# Engineering a nanobody against a bacterial antitoxin domain

The target is a bacterial protein containing an antitoxin Xre/MbcA/ParS-like toxin-binding domain. The site considered here is largely helical and mixes hydrophobic side chains with charged and polar ones.

Target sequence: MSTLTEILSTDKIPAGEVSVFIKEIIQNTGVTEKTLAQAIGMSESQLHRMISKKSGNYRKHTVRPLERIAILVEEARKTLTAKGAKKWLNTPNPYLHDVAPILCLRSDKELEKVLSILASIKYGFPA

Starting binder, a 126-residue nanobody: QVQLQESGGGLVQAGGSLRLSCAASGGIDNLNAMAWFRQAPGKAREFAAGIRLFDDSTDYEDSVKGRFTISRDNAKNTMYLQMNSLKPEDTAVYYCAARGLLRLGTLSNEASYDYWGKGTQVTVSS

Residues are numbered sequentially along each chain, not by an antibody convention. All structures and outcomes are computed predictions, not measurements. Each trial edits the parent, the best design so far, in its binding loops (CDR1 to CDR3).

## CDR3 and its CDR1 neighbors

Trial 1 changes Leu101 to Gln and Gly105 to Pro in CDR3. The pair is strongly disfavored by the calculation. In the parent, Leu101 only grazes target Asn28 and Arg77, and Gly105 grazes target Glu17, yet the variant has no reliable bound pose. Such light contacts do not explain the loss; proline may distort the loop.

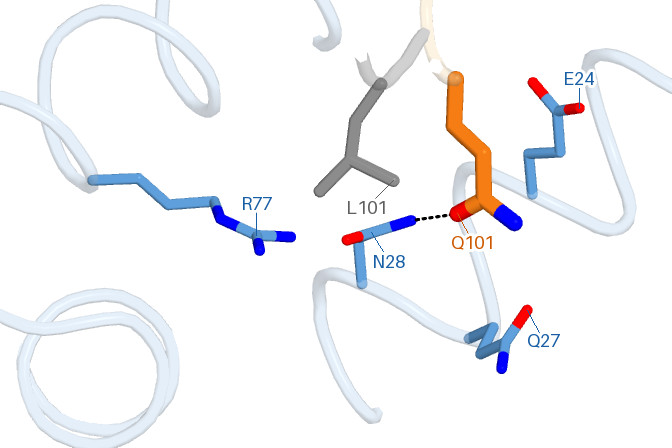
Leu101 to Gln is shown near target Glu24, Gln27, Asn28 and Arg77, with the old side chain gray, the new one orange and target residues blue. Each close-up shows one of several predicted models, with close polar atoms joined by dashes; some don't hold up in repeat predictions, and the text doesn't count them.

Trial 2 changes Leu101 to Arg alone, and predicted binding is greatly reduced. The binder can no longer be placed with confidence. A positive charge near target Arg77 may be unwelcome in this parent.

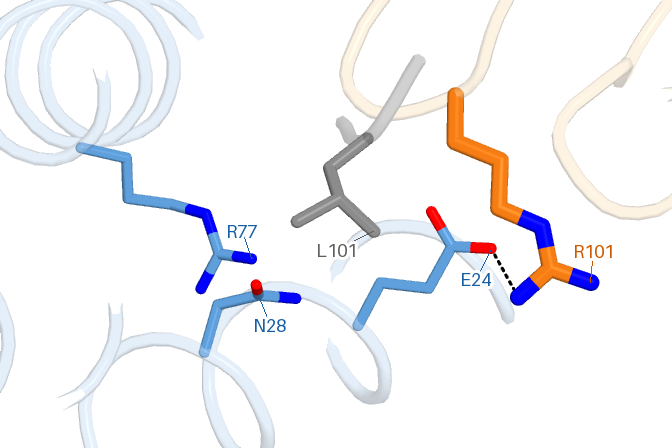
Leu101 to Arg appears beside target Glu24, Asn28 and Arg77.

Trial 3 combines Asp29 to Val in CDR1 with Gly105 to Leu. The modelled interface deteriorates sharply. The original residues lightly touch target Arg77 and Glu17, respectively, and the variant's pose is uncertain. Either losing a charge complementary to arginine or crowding the glycine position could contribute.

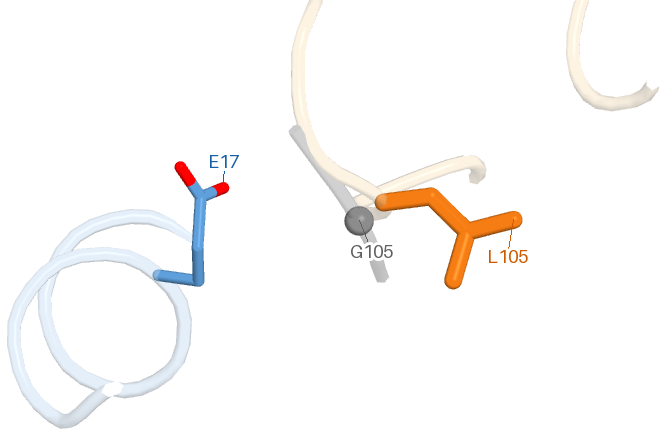
Gly105 to Leu is overlaid on the parent's pose near target Glu17.

Trial 4, Asn32 to Gln with Leu102 to Glu, is predicted to be highly deleterious. Binder Asn32 hydrogen-bonds to target Glu24, while Leu102 rests against target Glu24, Ile25, Ala70 and Val73. No dependable pose survives. A carboxylate probably suits this partly hydrophobic, already acidic patch poorly, although the longer amide at 32 may also matter.

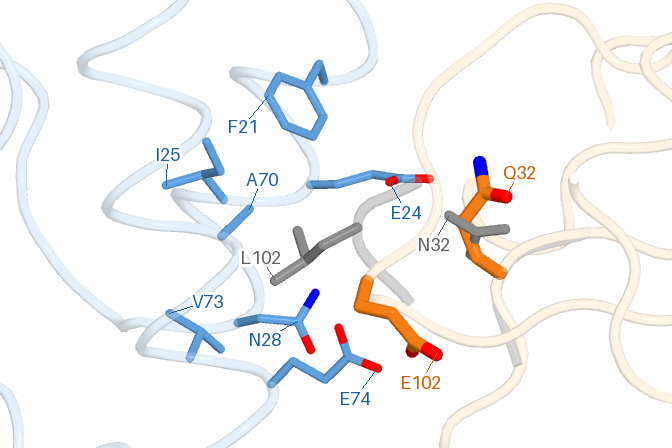
Leu102 to Glu and Asn32 to Gln are overlaid on the parent's pose near target Glu24, Ile25, Ala70 and Val73.

Trial 5 changes both Arg103 and Gly105 to Tyr, which is expected to reduce affinity greatly. The parent's Arg103 forms a salt bridge with target Glu74, and the variant lacks a convincing pose. Loss of that charge cannot be separated from the effect of replacing flexible glycine with a bulky ring.

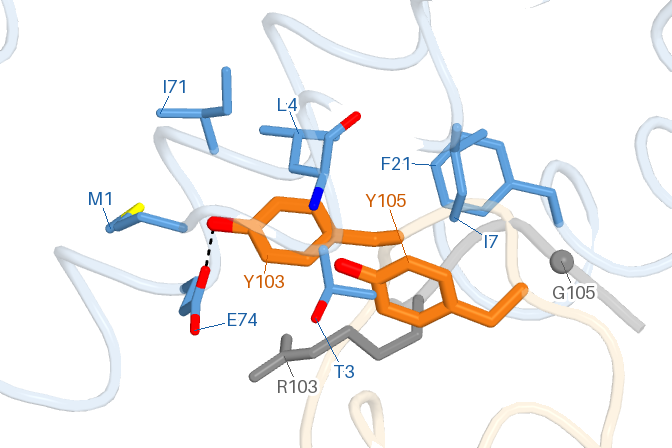
Arg103 to Tyr and Gly105 to Tyr are drawn with target residues including Phe21, Ile71 and Glu74.

## CDR2 and the flanks of CDR3

Trial 6 changes Phe54 to Val in CDR2 and Thr106 to Pro in CDR3. Predicted binding is improved, and this variant becomes the parent. Val54 keeps phenylalanine's packing against target Lys23 and Glu24, though not Gln27, and Pro106 meets target Glu17 as threonine did.

Other contacts rearrange. Binder Asp55 gains a salt bridge to target Lys23, Leu101 settles against target Glu74, and Asn32 switches its hydrogen bond from target Glu24 to Asn28. Binder Arg52 loses its salt bridge to target Glu17. The smaller valine may let CDR2 seat differently and proline may stiffen CDR3, but neither edit is isolated.

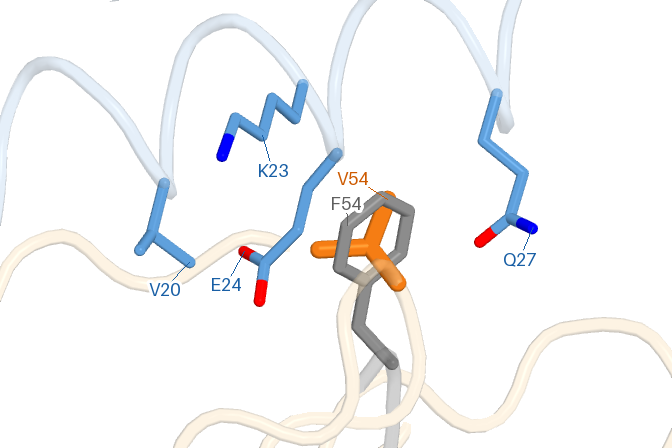
Phe54 to Val is shown with target Val20, Lys23, Glu24 and Gln27.

Trial 7, Gly100 to Leu with Arg103 to Thr, is strongly disfavored. The Gly100 backbone hydrogen-bonds to target Arg77, whereas Leu100 makes no lasting contact. Arg103 by now only brushes target Phe21 and Glu24, and threonine brushes just Glu24. The pose shifts, returning the Asn32 hydrogen bond to target Glu24 and undoing Leu101's packing against target Glu74. Position 100 may have little room for a side chain.

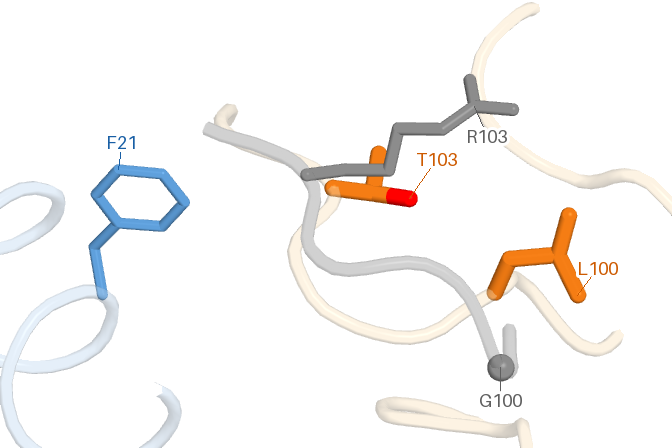
Arg103 to Thr and Gly100 to Leu appear with target Phe21.

In trial 8, Val54 to Tyr accompanies Leu104 to Met, and the modelled interface deteriorates greatly. The parent's Val54 lies against target Lys23 and Glu24, and Leu104 against target Ile13, Glu17 and Phe21. The new residues cannot be placed reliably. Tyrosine may crowd CDR2, or flexible methionine may fit the hydrophobic patch less well than branched leucine.

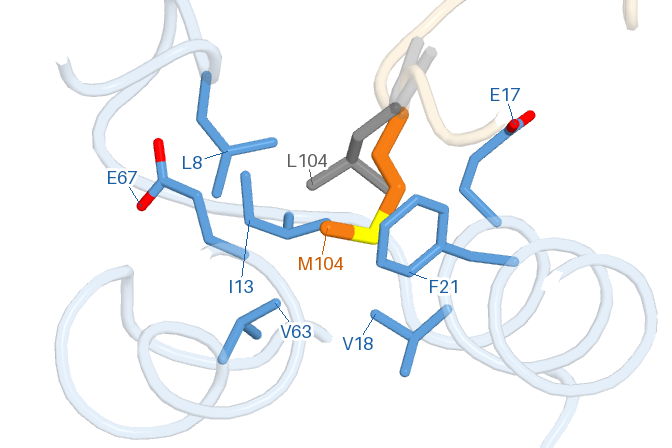
Leu104 to Met is shown among target residues including Ile13, Glu17, Val18 and Phe21.

## The surface from target Arg77 to Ile13

Trial 9 pairs Asn30 to Trp with Gly100 to His. The combination is predicted to be very deleterious. Both original residues meet target Arg77, Asn30 by packing and Gly100 through its backbone. The variant finds no credible pose, perhaps because rings obstruct this close approach.

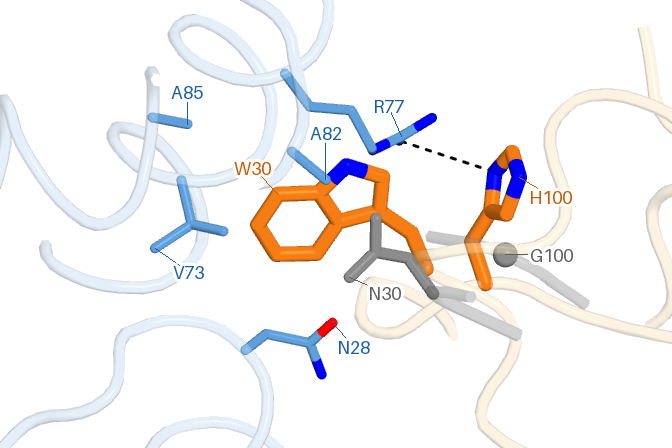
Asn30 to Trp and Gly100 to His are drawn near target Asn28, Val73, Arg77 and Ala82.

Trial 10 changes Asn32 to Asp and Leu102 to Ile. Predicted binding is much reduced, and the pose becomes uncertain. Asn32 packs against target Glu24 and hydrogen-bonds to target Asn28, so aspartate would bring like charges together. Isoleucine branches closer to the backbone than leucine and may fit poorly against target Ile25, Ala70 and Val73. Even chemically similar replacements can be costly.

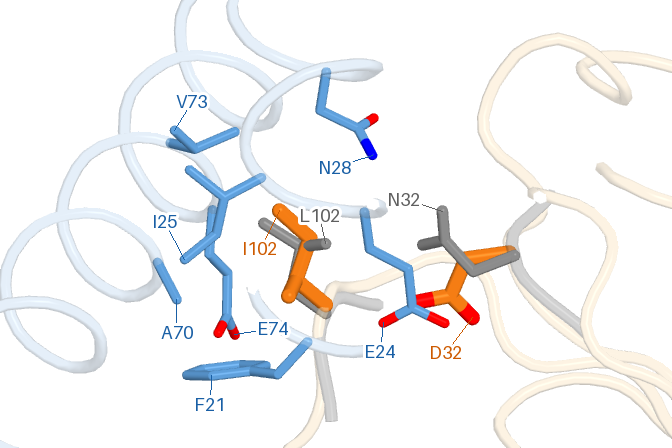
Leu102 to Ile and Asn32 to Asp appear with target Glu24, Ile25, Asn28, Ala70 and Val73.

Trial 11, Leu101 to Ile with Leu104 to Lys, is expected to reduce affinity severely. In the parent, Leu101 contacts target Glu74 and Leu104 covers target Ile13 and Phe21. The variant has no trustworthy pose. Burying lysine's charge against those nonpolar residues is a plausible cause, though isoleucine may contribute.

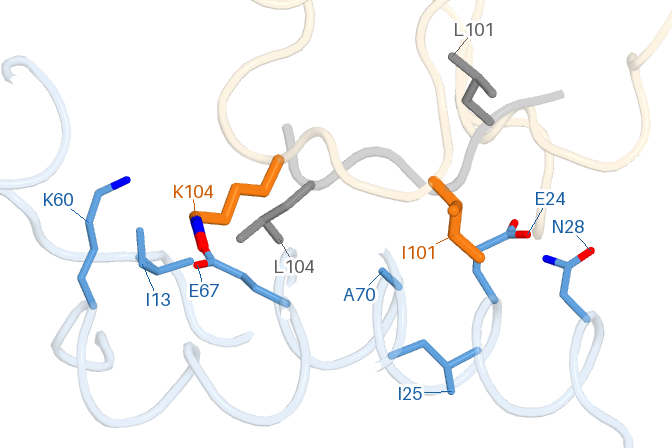
Leu104 to Lys and Leu101 to Ile are shown with target residues including Ile13, Glu24, Asn28 and Glu67.

Trial 12 changes both Leu102 and Arg103 to Asn, and the calculation strongly disfavors the result. Leu102 spans target Glu24, Ile25, Asn28, Ala70 and Val73, while Arg103 makes only glancing contact. With no reliable new pose to inspect, lost hydrophobic packing at 102 is the likelier explanation.

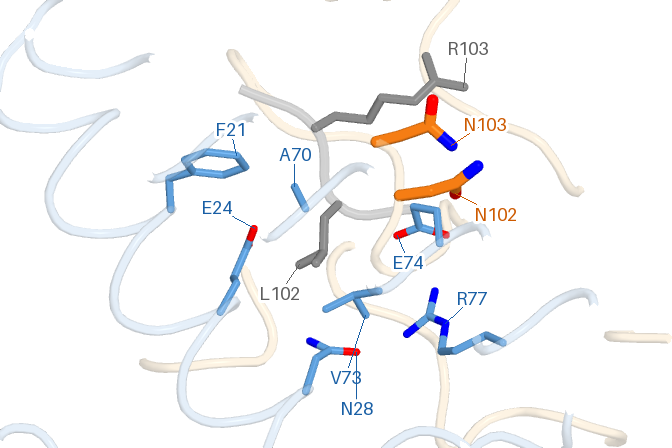
Leu102 to Asn and Arg103 to Asn are overlaid on the parent's pose near target Phe21, Glu24, Ala70 and Val73.

Trial 13 combines Asn30 to Asp with Leu101 to Arg. The modelled interface improves, and both edits are carried forward. Arg101 packs against target Glu74 as leucine did, now offering an opposite charge, although no salt bridge is seen. Asp30 trades packing against target Arg77 for light contact with target Asn28, Arg77 and Ala82, and binder Leu104 gains contact with target Val18.

The same arginine edit is strongly disfavored in trial 2. Aspartate may balance its charge near target Arg77, or the rearrangement in trial 6 may have given it a better setting.

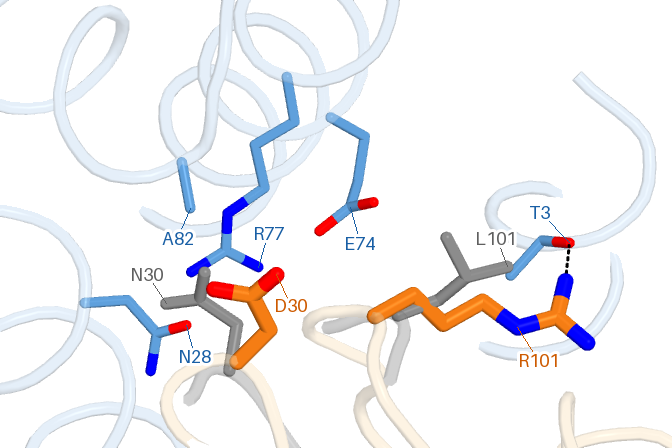
Asn30 to Asp and Leu101 to Arg are drawn with target Asn28, Glu74, Arg77 and Ala82.

## The helix bearing target Val20 and Phe21

Trial 14 changes Arg52 to Gly in CDR2, an edit predicted to be highly deleterious. Although its early salt bridge is gone, Arg52 still lies against target Val20, and without it no pose is well defined. The long side chain probably supplies useful packing or supports the loop.

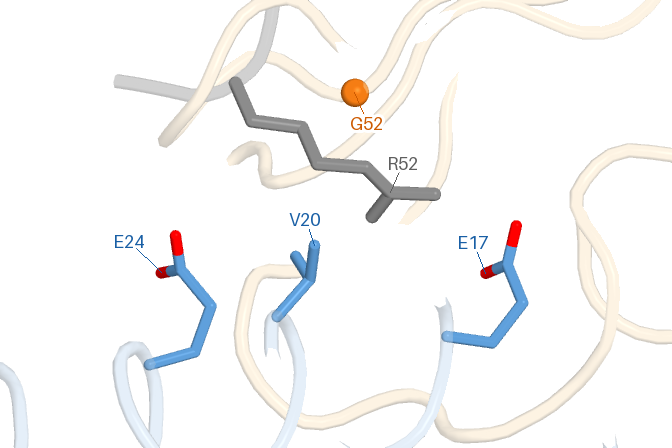
Arg52 to Gly is shown beside target Glu17, Val20 and Glu24.

Trial 15 changes Val54 to Phe and Pro106 to Leu, and predicted binding is sharply reduced. In this parent Val54 contacts target Lys23, Glu24 and Gln27, and Pro106 contacts target Glu17. The variant cannot be positioned confidently. As in trial 6, compactness at 54, rigidity at 106 or both could matter.

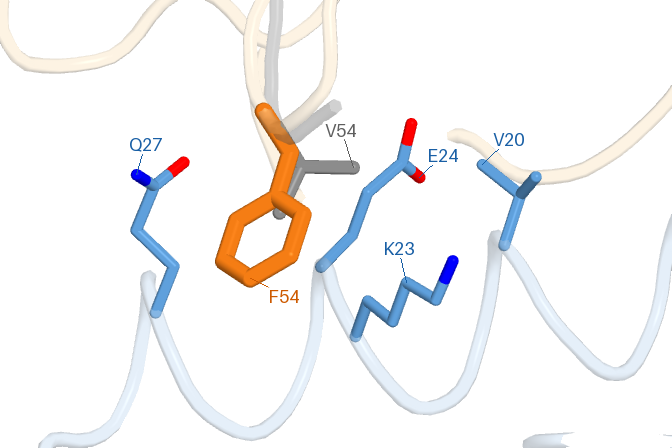
Val54 to Phe is overlaid on the parent's pose near target Val20, Lys23, Glu24 and Gln27.

Trial 16 changes Arg103 to Tyr alone. The edit is expected to enhance affinity and is kept. Arginine merely grazes target Phe21, and tyrosine grazes target Phe21 and Glu24, so the contacts do not explain the gain. The contrast with trial 5 suggests that the loss there comes from Gly105 to Tyr, or from a parent in which Arg103 still makes a salt bridge.

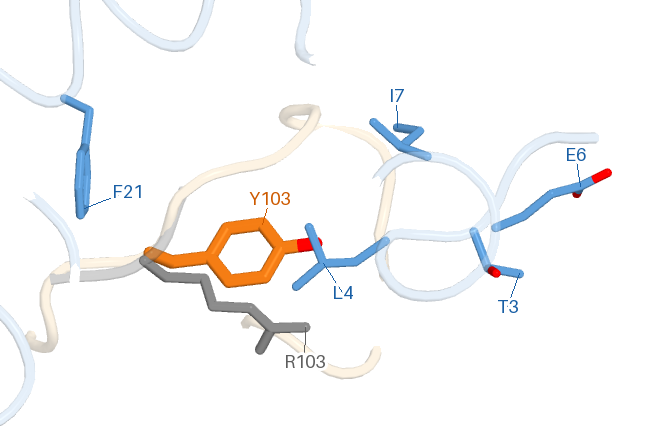
Arg103 to Tyr appears with target Thr3, Leu4, Glu6, Ile7 and Phe21.

## The whole interface

The best design carries Asn30 to Asp, Phe54 to Val, Leu101 to Arg, Arg103 to Tyr and Thr106 to Pro. Its predicted binding is far better than that of the starting binder, and its interface is modelled with confidence.

Final sequence: QVQLQESGGGLVQAGGSLRLSCAASGGIDDLNAMAWFRQAPGKAREFAAGIRLVDDSTDYEDSVKGRFTISRDNAKNTMYLQMNSLKPEDTAVYYCAARGRLYLGPLSNEASYDYWGKGTQVTVSS

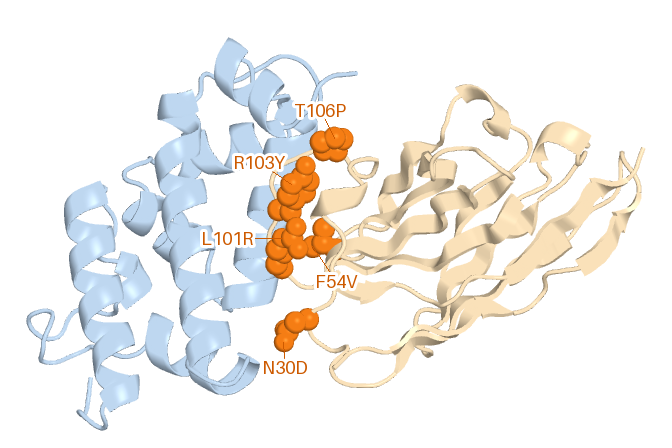
The final complex shows the target in pale blue and the binder in pale orange, with side chains that differ from the start as orange spheres.

The predictions favor two leucine anchors in CDR3: Leu102 against target Ile25, Ala70 and Val73, with a backbone hydrogen bond to target Glu74, and Leu104 against target Ile13, Val18 and Phe21. Polar contacts surround them, joining the neutral amide of Asn32 to target Asn28, the carboxylate of Asp55 to target Lys23, and the Gly100 backbone to target Arg77.

They also favor the long Arg52 over target Val20, compact Val54 together with Pro106, Arg101 together with Asp30, and, in that setting, Tyr103. They disfavor shortening Arg52 to glycine and every tested variant that replaces an anchor leucine, Asn32, Gly100 or Gly105. Charge or polarity at the anchors and bulk at the glycines therefore appear best avoided, although that evidence comes from paired edits.